The target is a DUF7455 domain-containing protein.

Target sequence: MTTAVADRTLTAADRCDRCGAQAYVRVVLETSGGELLFCGHHARAVEATLRPQTSEWHDETSRLHEKAAVPAE

Starting nanobody, numbered sequentially along the chain: QVQLVESGGGLVQAGGSLRLSCAASGRTISTDIIAWFRQAPGKEREFVAAVDSGGSTYYADSVKGRFTISRDNAKNTVFLQMNSLKPEDTAVYYCAATPIRITTYEEEGFLYWGQGTQVTVSS

Predicted structure:
């Protein structure tokens, strides 16, 4: 059983609620406390509407600049 | 995994009726805004109807008075009753859901989408 942790680092297991790609943004809805996860693309697409209604907006998209620690073969 | 599955589409004569269903799994949709969108060939996807978490309903002008959206939270299901169908109602109908509070019913506000069901209205 997994509970959301406000400052946890997102991993490859965390998937965008819109498209299923790896999530890099985690938000918490102010009214319900519900958590949503987004890839960078969908986070940007929804940000103007969604961000004013969030109590937390945790953006790890800077990690997209990081190359994989293990290079692809 | 959230899934929305539409059913009830088909071929119908003008003036007829169809009832579309959208069954959700992987998420309880009782507090979501649920909407139907449609897309005819060569056209942009357009809003048809929505029901919010409080049960208020909203309709595009083109369907007002002919279509009725409703939800059954016990079954995690939303319906679209389509009466007095016209050939211009021919489209793929998509169910969509969002927990985001939105004031305009545009595609970008909806997170969860079904695969669509074809409705064809012949003259």

All structures and changes in binding described here are predictions, not measurements.

## Trial 1: position 100

With methionine in place of Ile100 in the binder's CDR3, the design underperforms the starting baseline in silico. Isoleucine rests against Leu50 on a target helix, whereas the variant has no reliably modelled binding position. Methionine is also hydrophobic, so isoleucine's compact, branched shape probably matters.

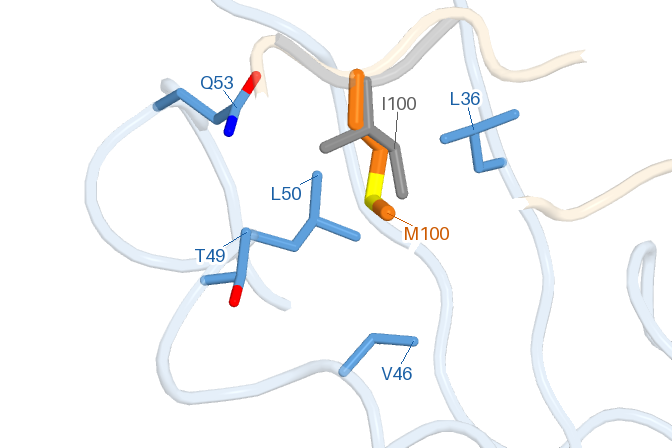
Methionine (orange) in place of Ile100 (gray), with target residues including Leu50 in blue. These views use one predicted model apiece and draw its polar contacts as dashes; only those that persist from model to model count as bonds in the text.

## Trial 2: position 111

Glutamate in place of CDR3's Leu111 is expected to give a much weaker binder. Leucine covers Leu36 and Phe38, hydrophobic strand residues of the target, and the variant cannot be placed with confidence. Burying a carboxylate there would likely cost hydration with little in return.

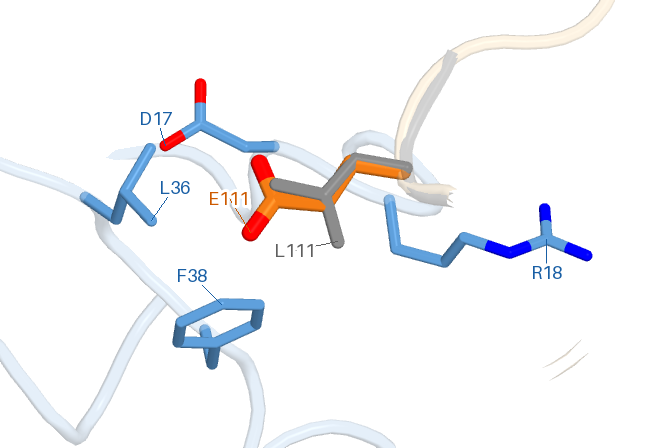
Glutamate in place of Leu111, overlaid on the baseline pose, near target Leu36 and Phe38.

## Trial 3: positions 110 and 111

Threonine in place of Phe110, together with serine in place of Leu111, underperforms badly in silico. In the baseline, Phe110 only grazes target Arg18, while Leu111 meets Leu36 and Phe38. No dependable complex emerges. Both mutations shrink a hydrophobic CDR3 side chain and add polarity, and their effects cannot be separated.

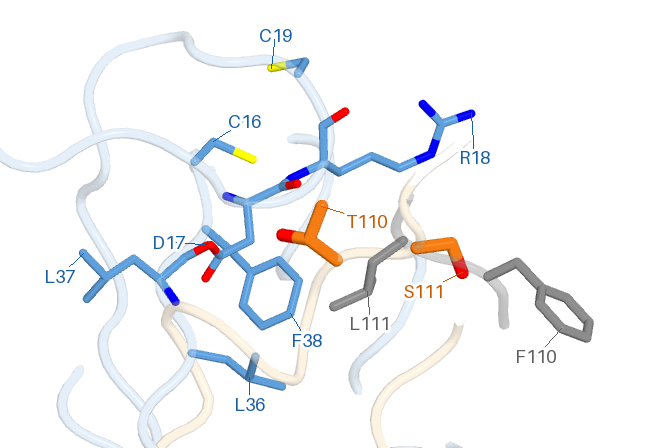
Threonine at 110 and serine at 111, overlaid on the baseline pose, near target Arg18, Leu36 and Phe38.

## Trial 4: positions 58 and 111

This variant has aspartate in place of Tyr58 and phenylalanine in place of Leu111, and it is expected to bind far more weakly. Tyr58, in CDR2, has no consistent contact with the target, so suspicion falls on the changed fit against target Leu36 and Phe38. With paired mutations and an uncertain pose, that is only an inference.

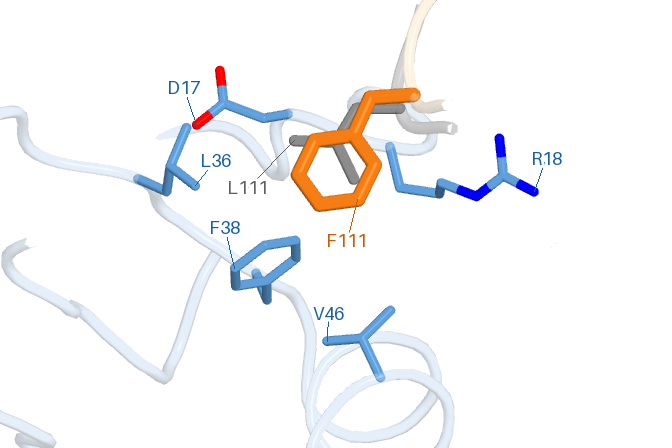
Phenylalanine in place of Leu111, near target Leu36 and Phe38.

## Trial 5: position 101

Aspartate in place of CDR3's Arg101 performs about level with the baseline in silico, and is not kept. Both residues make a backbone hydrogen bond to Gln53 in a target loop. An interaction through the main chain need not depend on side-chain charge, which may explain why the reversal is tolerated.

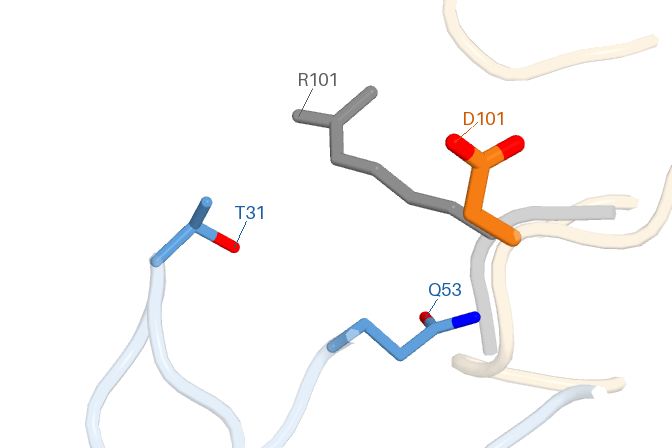
Aspartate in place of Arg101, near target Thr31 and Gln53.

## Trial 6: position 110

Asparagine in place of Phe110 makes for a much weaker expected binder. The variant's placement is unreliable, and the ring's marginal contact with target Arg18 does not explain so large a loss. Phenylalanine may instead support the shape of CDR3.

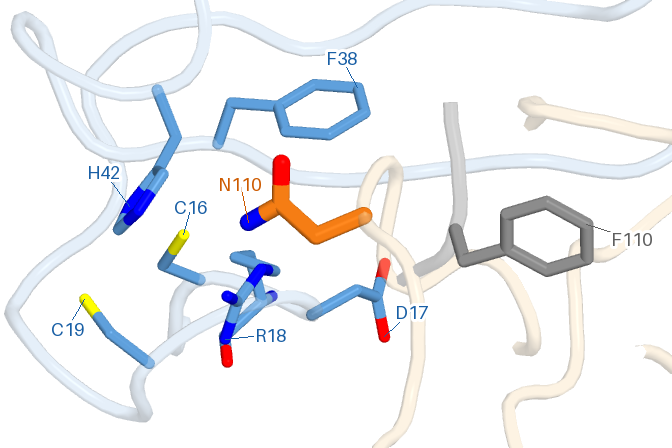
Asparagine in place of Phe110, overlaid on the baseline pose, near target Arg18 and Phe38.

## Trial 7: position 111

Phenylalanine in place of Leu111, now on its own, underperforms by a wide margin in silico. The Tyr58 mutation is therefore not needed for a loss like that of trial 4. Leucine's fit against target Leu36 and Phe38 gives way to an uncertain pose, suggesting that a broad, rigid ring suits this spot poorly despite being hydrophobic.

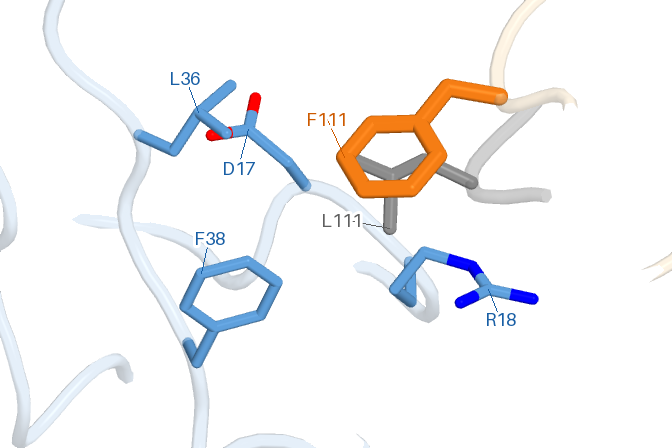
Phenylalanine in place of Leu111, with target Asp17, Arg18, Leu36 and Phe38.

## Trial 8: position 100

With asparagine in place of Ile100, predicted binding is far weaker. There is no trustworthy pose, and a polar amide is a poor partner for target Leu50, which isoleucine contacts. Taken with methionine's smaller setback, this suggests that the position needs both hydrophobicity and a suitable shape.

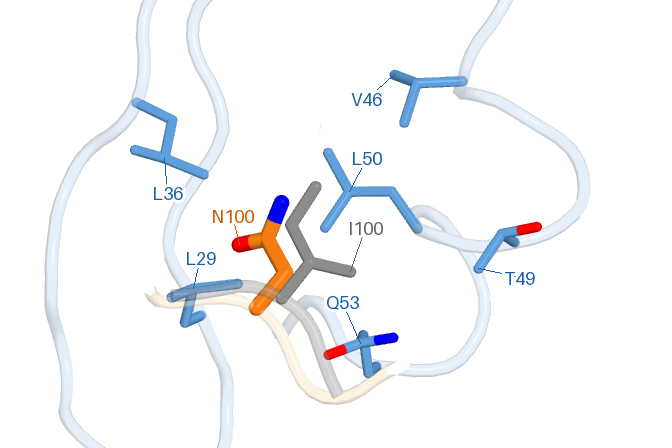
Asparagine in place of Ile100, overlaid on the baseline pose, near target Leu29 and Leu50.

## Trial 9: positions 101 and 112

Tryptophan in place of Arg101 and aspartate in place of Tyr112 together underperform heavily in silico. The baseline has a backbone hydrogen bond from position 101 to target Gln53, and CDR3's Tyr112 brushes target Asp17 and Leu36. The variant finds no convincing placement. Added bulk at 101 or an acid near Asp17 could each be responsible.

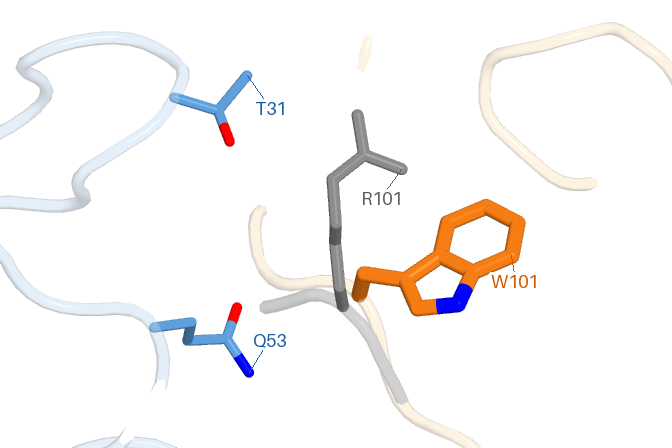
Tryptophan in place of Arg101, overlaid on the baseline pose, near target Thr31 and Gln53.

## Trial 10: positions 105 and 111

With phenylalanine in place of Tyr105 and isoleucine in place of Leu111, the design outperforms the baseline in silico. Both mutations are carried forward.

Ile111 keeps the contacts with target Leu36 and Phe38 and also reaches Asp17, while the binder's Ile100 gains contact with target Leu29. Neither aromatic residue at CDR3 position 105 engages the target consistently. Branching closer to the backbone at 111 may seat the loop better, but neither mutation is tested alone, so the credit belongs to the pair.

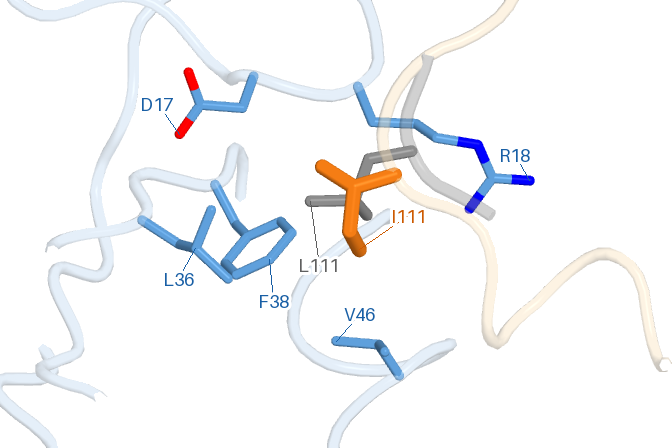
Isoleucine in place of Leu111, near target Asp17, Leu36 and Phe38.

## Trial 11: positions 101 and 111

Proline in place of Arg101, plus phenylalanine in place of Ile111, is expected to bind much more weakly than the new baseline. Arg101 lies against target Gln53 and hydrogen bonds to it through the backbone, while Ile111 meets Asp17, Leu36 and Phe38. The variant's pose is unresolved. Proline restricts the backbone and lacks an amide hydrogen, but phenylalanine's earlier showing at 111 means it could account for the loss alone.

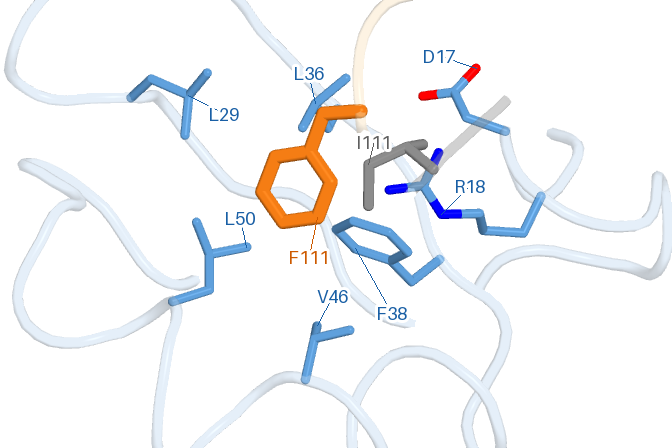
Phenylalanine in place of Ile111, near target Asp17, Leu36 and Phe38.

## Trial 12: positions 100 and 101

Glutamine in place of Ile100 and serine in place of Arg101 yield a design that severely underperforms in silico. The baseline contacts target Leu29 and Leu50 through position 100, and Gln53 through 101; the variant has no reliable arrangement. A polar amide among the leucines is the likelier cause, given the asparagine result, though serine may contribute.

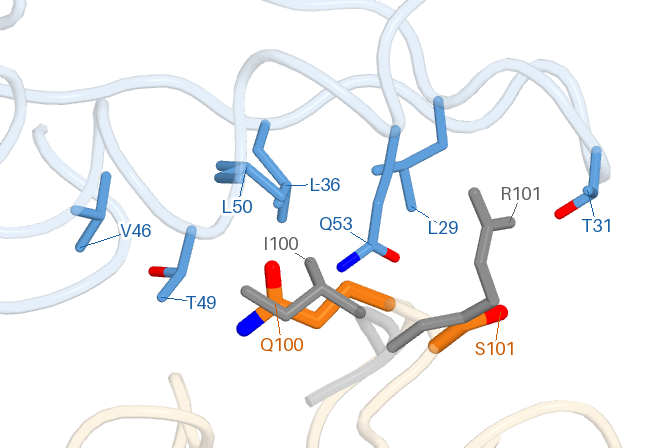
Glutamine at 100 and serine at 101, near target Leu29, Leu50 and Gln53.

## Trial 13: position 99

A design with asparagine in place of Pro99 is expected to be a far weaker binder. This CDR3 proline sits against the target's strand residues Leu29 and Leu36, and without it the placement becomes uncertain. Proline probably supplies both a nonpolar surface and backbone rigidity, which asparagine lacks.

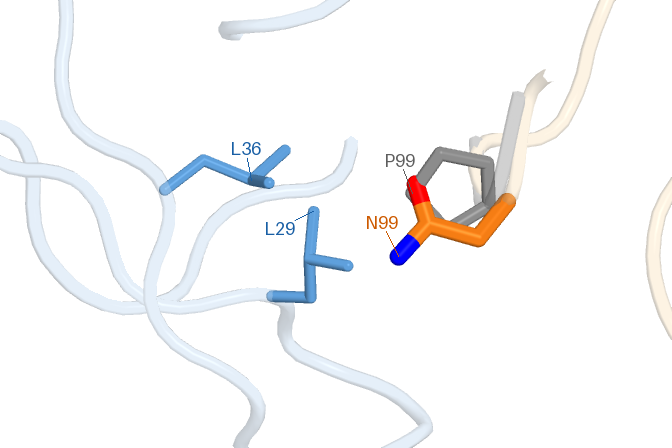
Asparagine in place of Pro99, near target Leu29 and Leu36.

## Trial 14: position 109

Leucine in place of CDR3's Gly109 outperforms the baseline by a large margin in silico, and is carried forward. Glycine has no side chain and makes no lasting target contact. Leucine reaches Val46 and Thr49 on the target helix, where their methyl groups offer a nonpolar surface. Covering that surface plausibly outweighs the accompanying loss of contact between the binder's Ile100 and target Leu29.

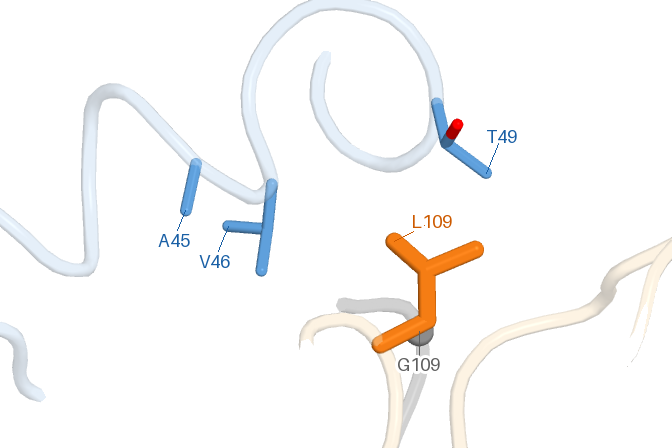
Leucine in place of Gly109, near target Ala45, Val46 and Thr49.

## Trial 15: position 112

Glutamate in place of Tyr112 leaves a much weaker expected binder than the Leu109 baseline. Tyrosine lightly touches target Asp17 and Leu36, whereas glutamate keeps only a faint contact with Asp17. Such slight contacts hardly explain the size of the drop. Repulsion between the acids, or loss of the ring's support for the loop, may be involved.

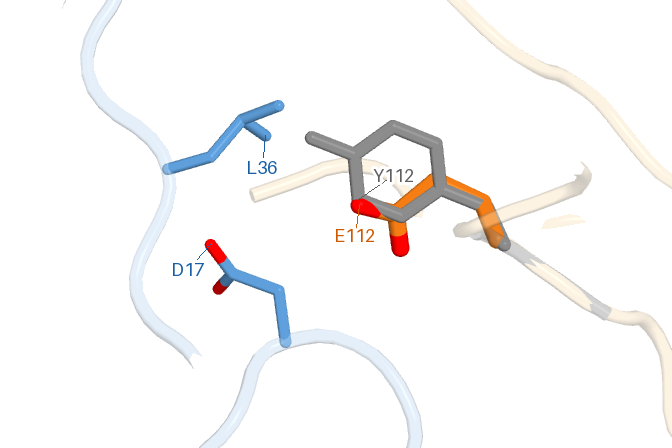
Glutamate in place of Tyr112, near target Asp17 and Leu36.

## Trial 16: positions 99 and 112

Arginine in place of Pro99, combined with isoleucine in place of Tyr112, greatly underperforms in silico. Arg99 hydrogen bonds to the backbone of target Glu35 but gives up proline's packing against Leu29 and Leu36. Ile112 skims Asp17 without reaching Leu36, and the binder's Ile111 gains contact with target Arg18. The new interactions apparently do not make up for what is lost, although neither mutation can be singled out.

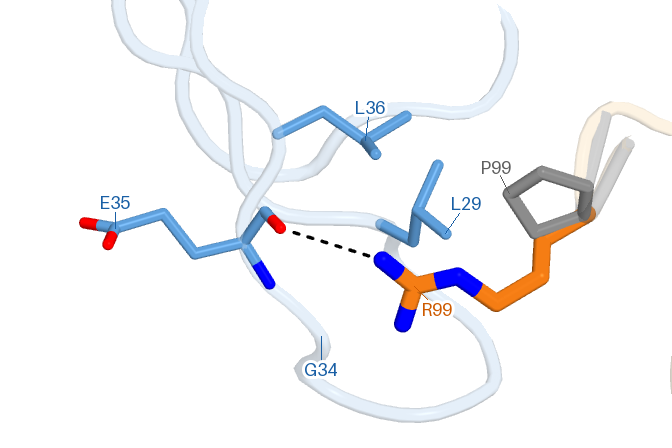
Arginine in place of Pro99, near target Leu29, Glu35 and Leu36.

## Trial 17: positions 99 and 111

With methionine in place of Pro99 and glutamate in place of Ile111, binding is expected to be far weaker. In this baseline, Pro99 meets target Leu29 and Leu36, and Ile111 meets Asp17 and Phe38. The variant cannot be positioned reliably. An acid between an aspartate and an aromatic ring seems unfavorable, as trial 2 also suggests, so methionine's own effect remains unknown.

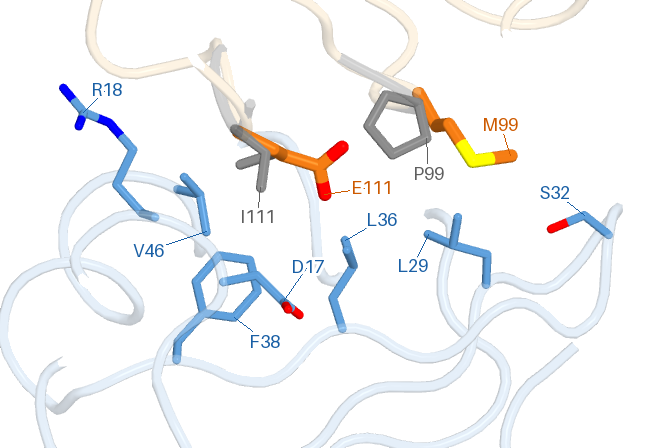
Glutamate at 111 and methionine at 99, overlaid on the baseline pose, near target Asp17, Leu29, Leu36 and Phe38.

## What the target wants from a binder

The best design is that of trial 14, carrying Phe105, Leu109 and Ile111. Its interface is modelled with confidence, and it is expected to be a much stronger binder than the starting nanobody.

Final sequence: QVQLVESGGGLVQAGGSLRLSCAASGRTISTDIIAWFRQAPGKEREFVAAVDSGGSTYYADSVKGRFTISRDNAKNTVFLQMNSLKPEDTAVYYCAATPIRITTFEEELFIYWGQGTQVTVSS

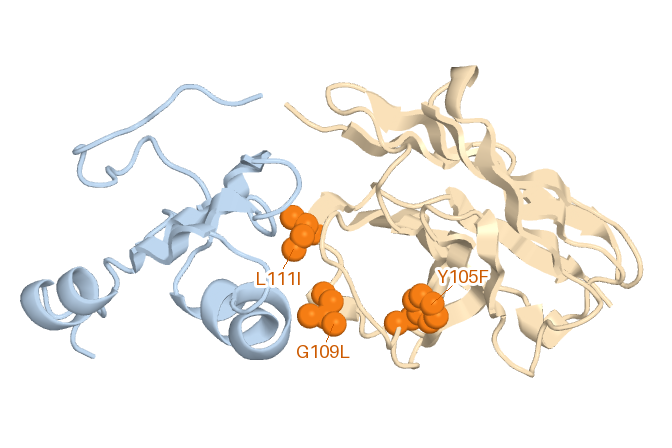
The final complex, with the target in pale blue, the binder in pale orange and the side chains that differ from the start as orange spheres.

The predictions favor a largely nonpolar CDR3 surface spanning the target's strands and helix. On the binder, that means proline at 99 against target Leu29 and Leu36, isoleucine at 100 against Leu50, and leucine at 109 against Val46 and Thr49. Position 111 favors a branched aliphatic residue against Phe38 and Asp17, with isoleucine's advantage seen only alongside Phe105.

Binder position 101 holds target Gln53 through a backbone hydrogen bond and accepts either arginine or aspartate. The binder's Glu108 against target Ala45 and framework Trp113 against Arg18 complete the interface, though neither is varied.

The predictions argue against polar or charged residues at 99, 100 and 111, methionine at 100, and phenylalanine at 111. They also favor keeping Phe110 and Tyr112, since replacing either with the polar residues tried is costly despite their slight contact with the target.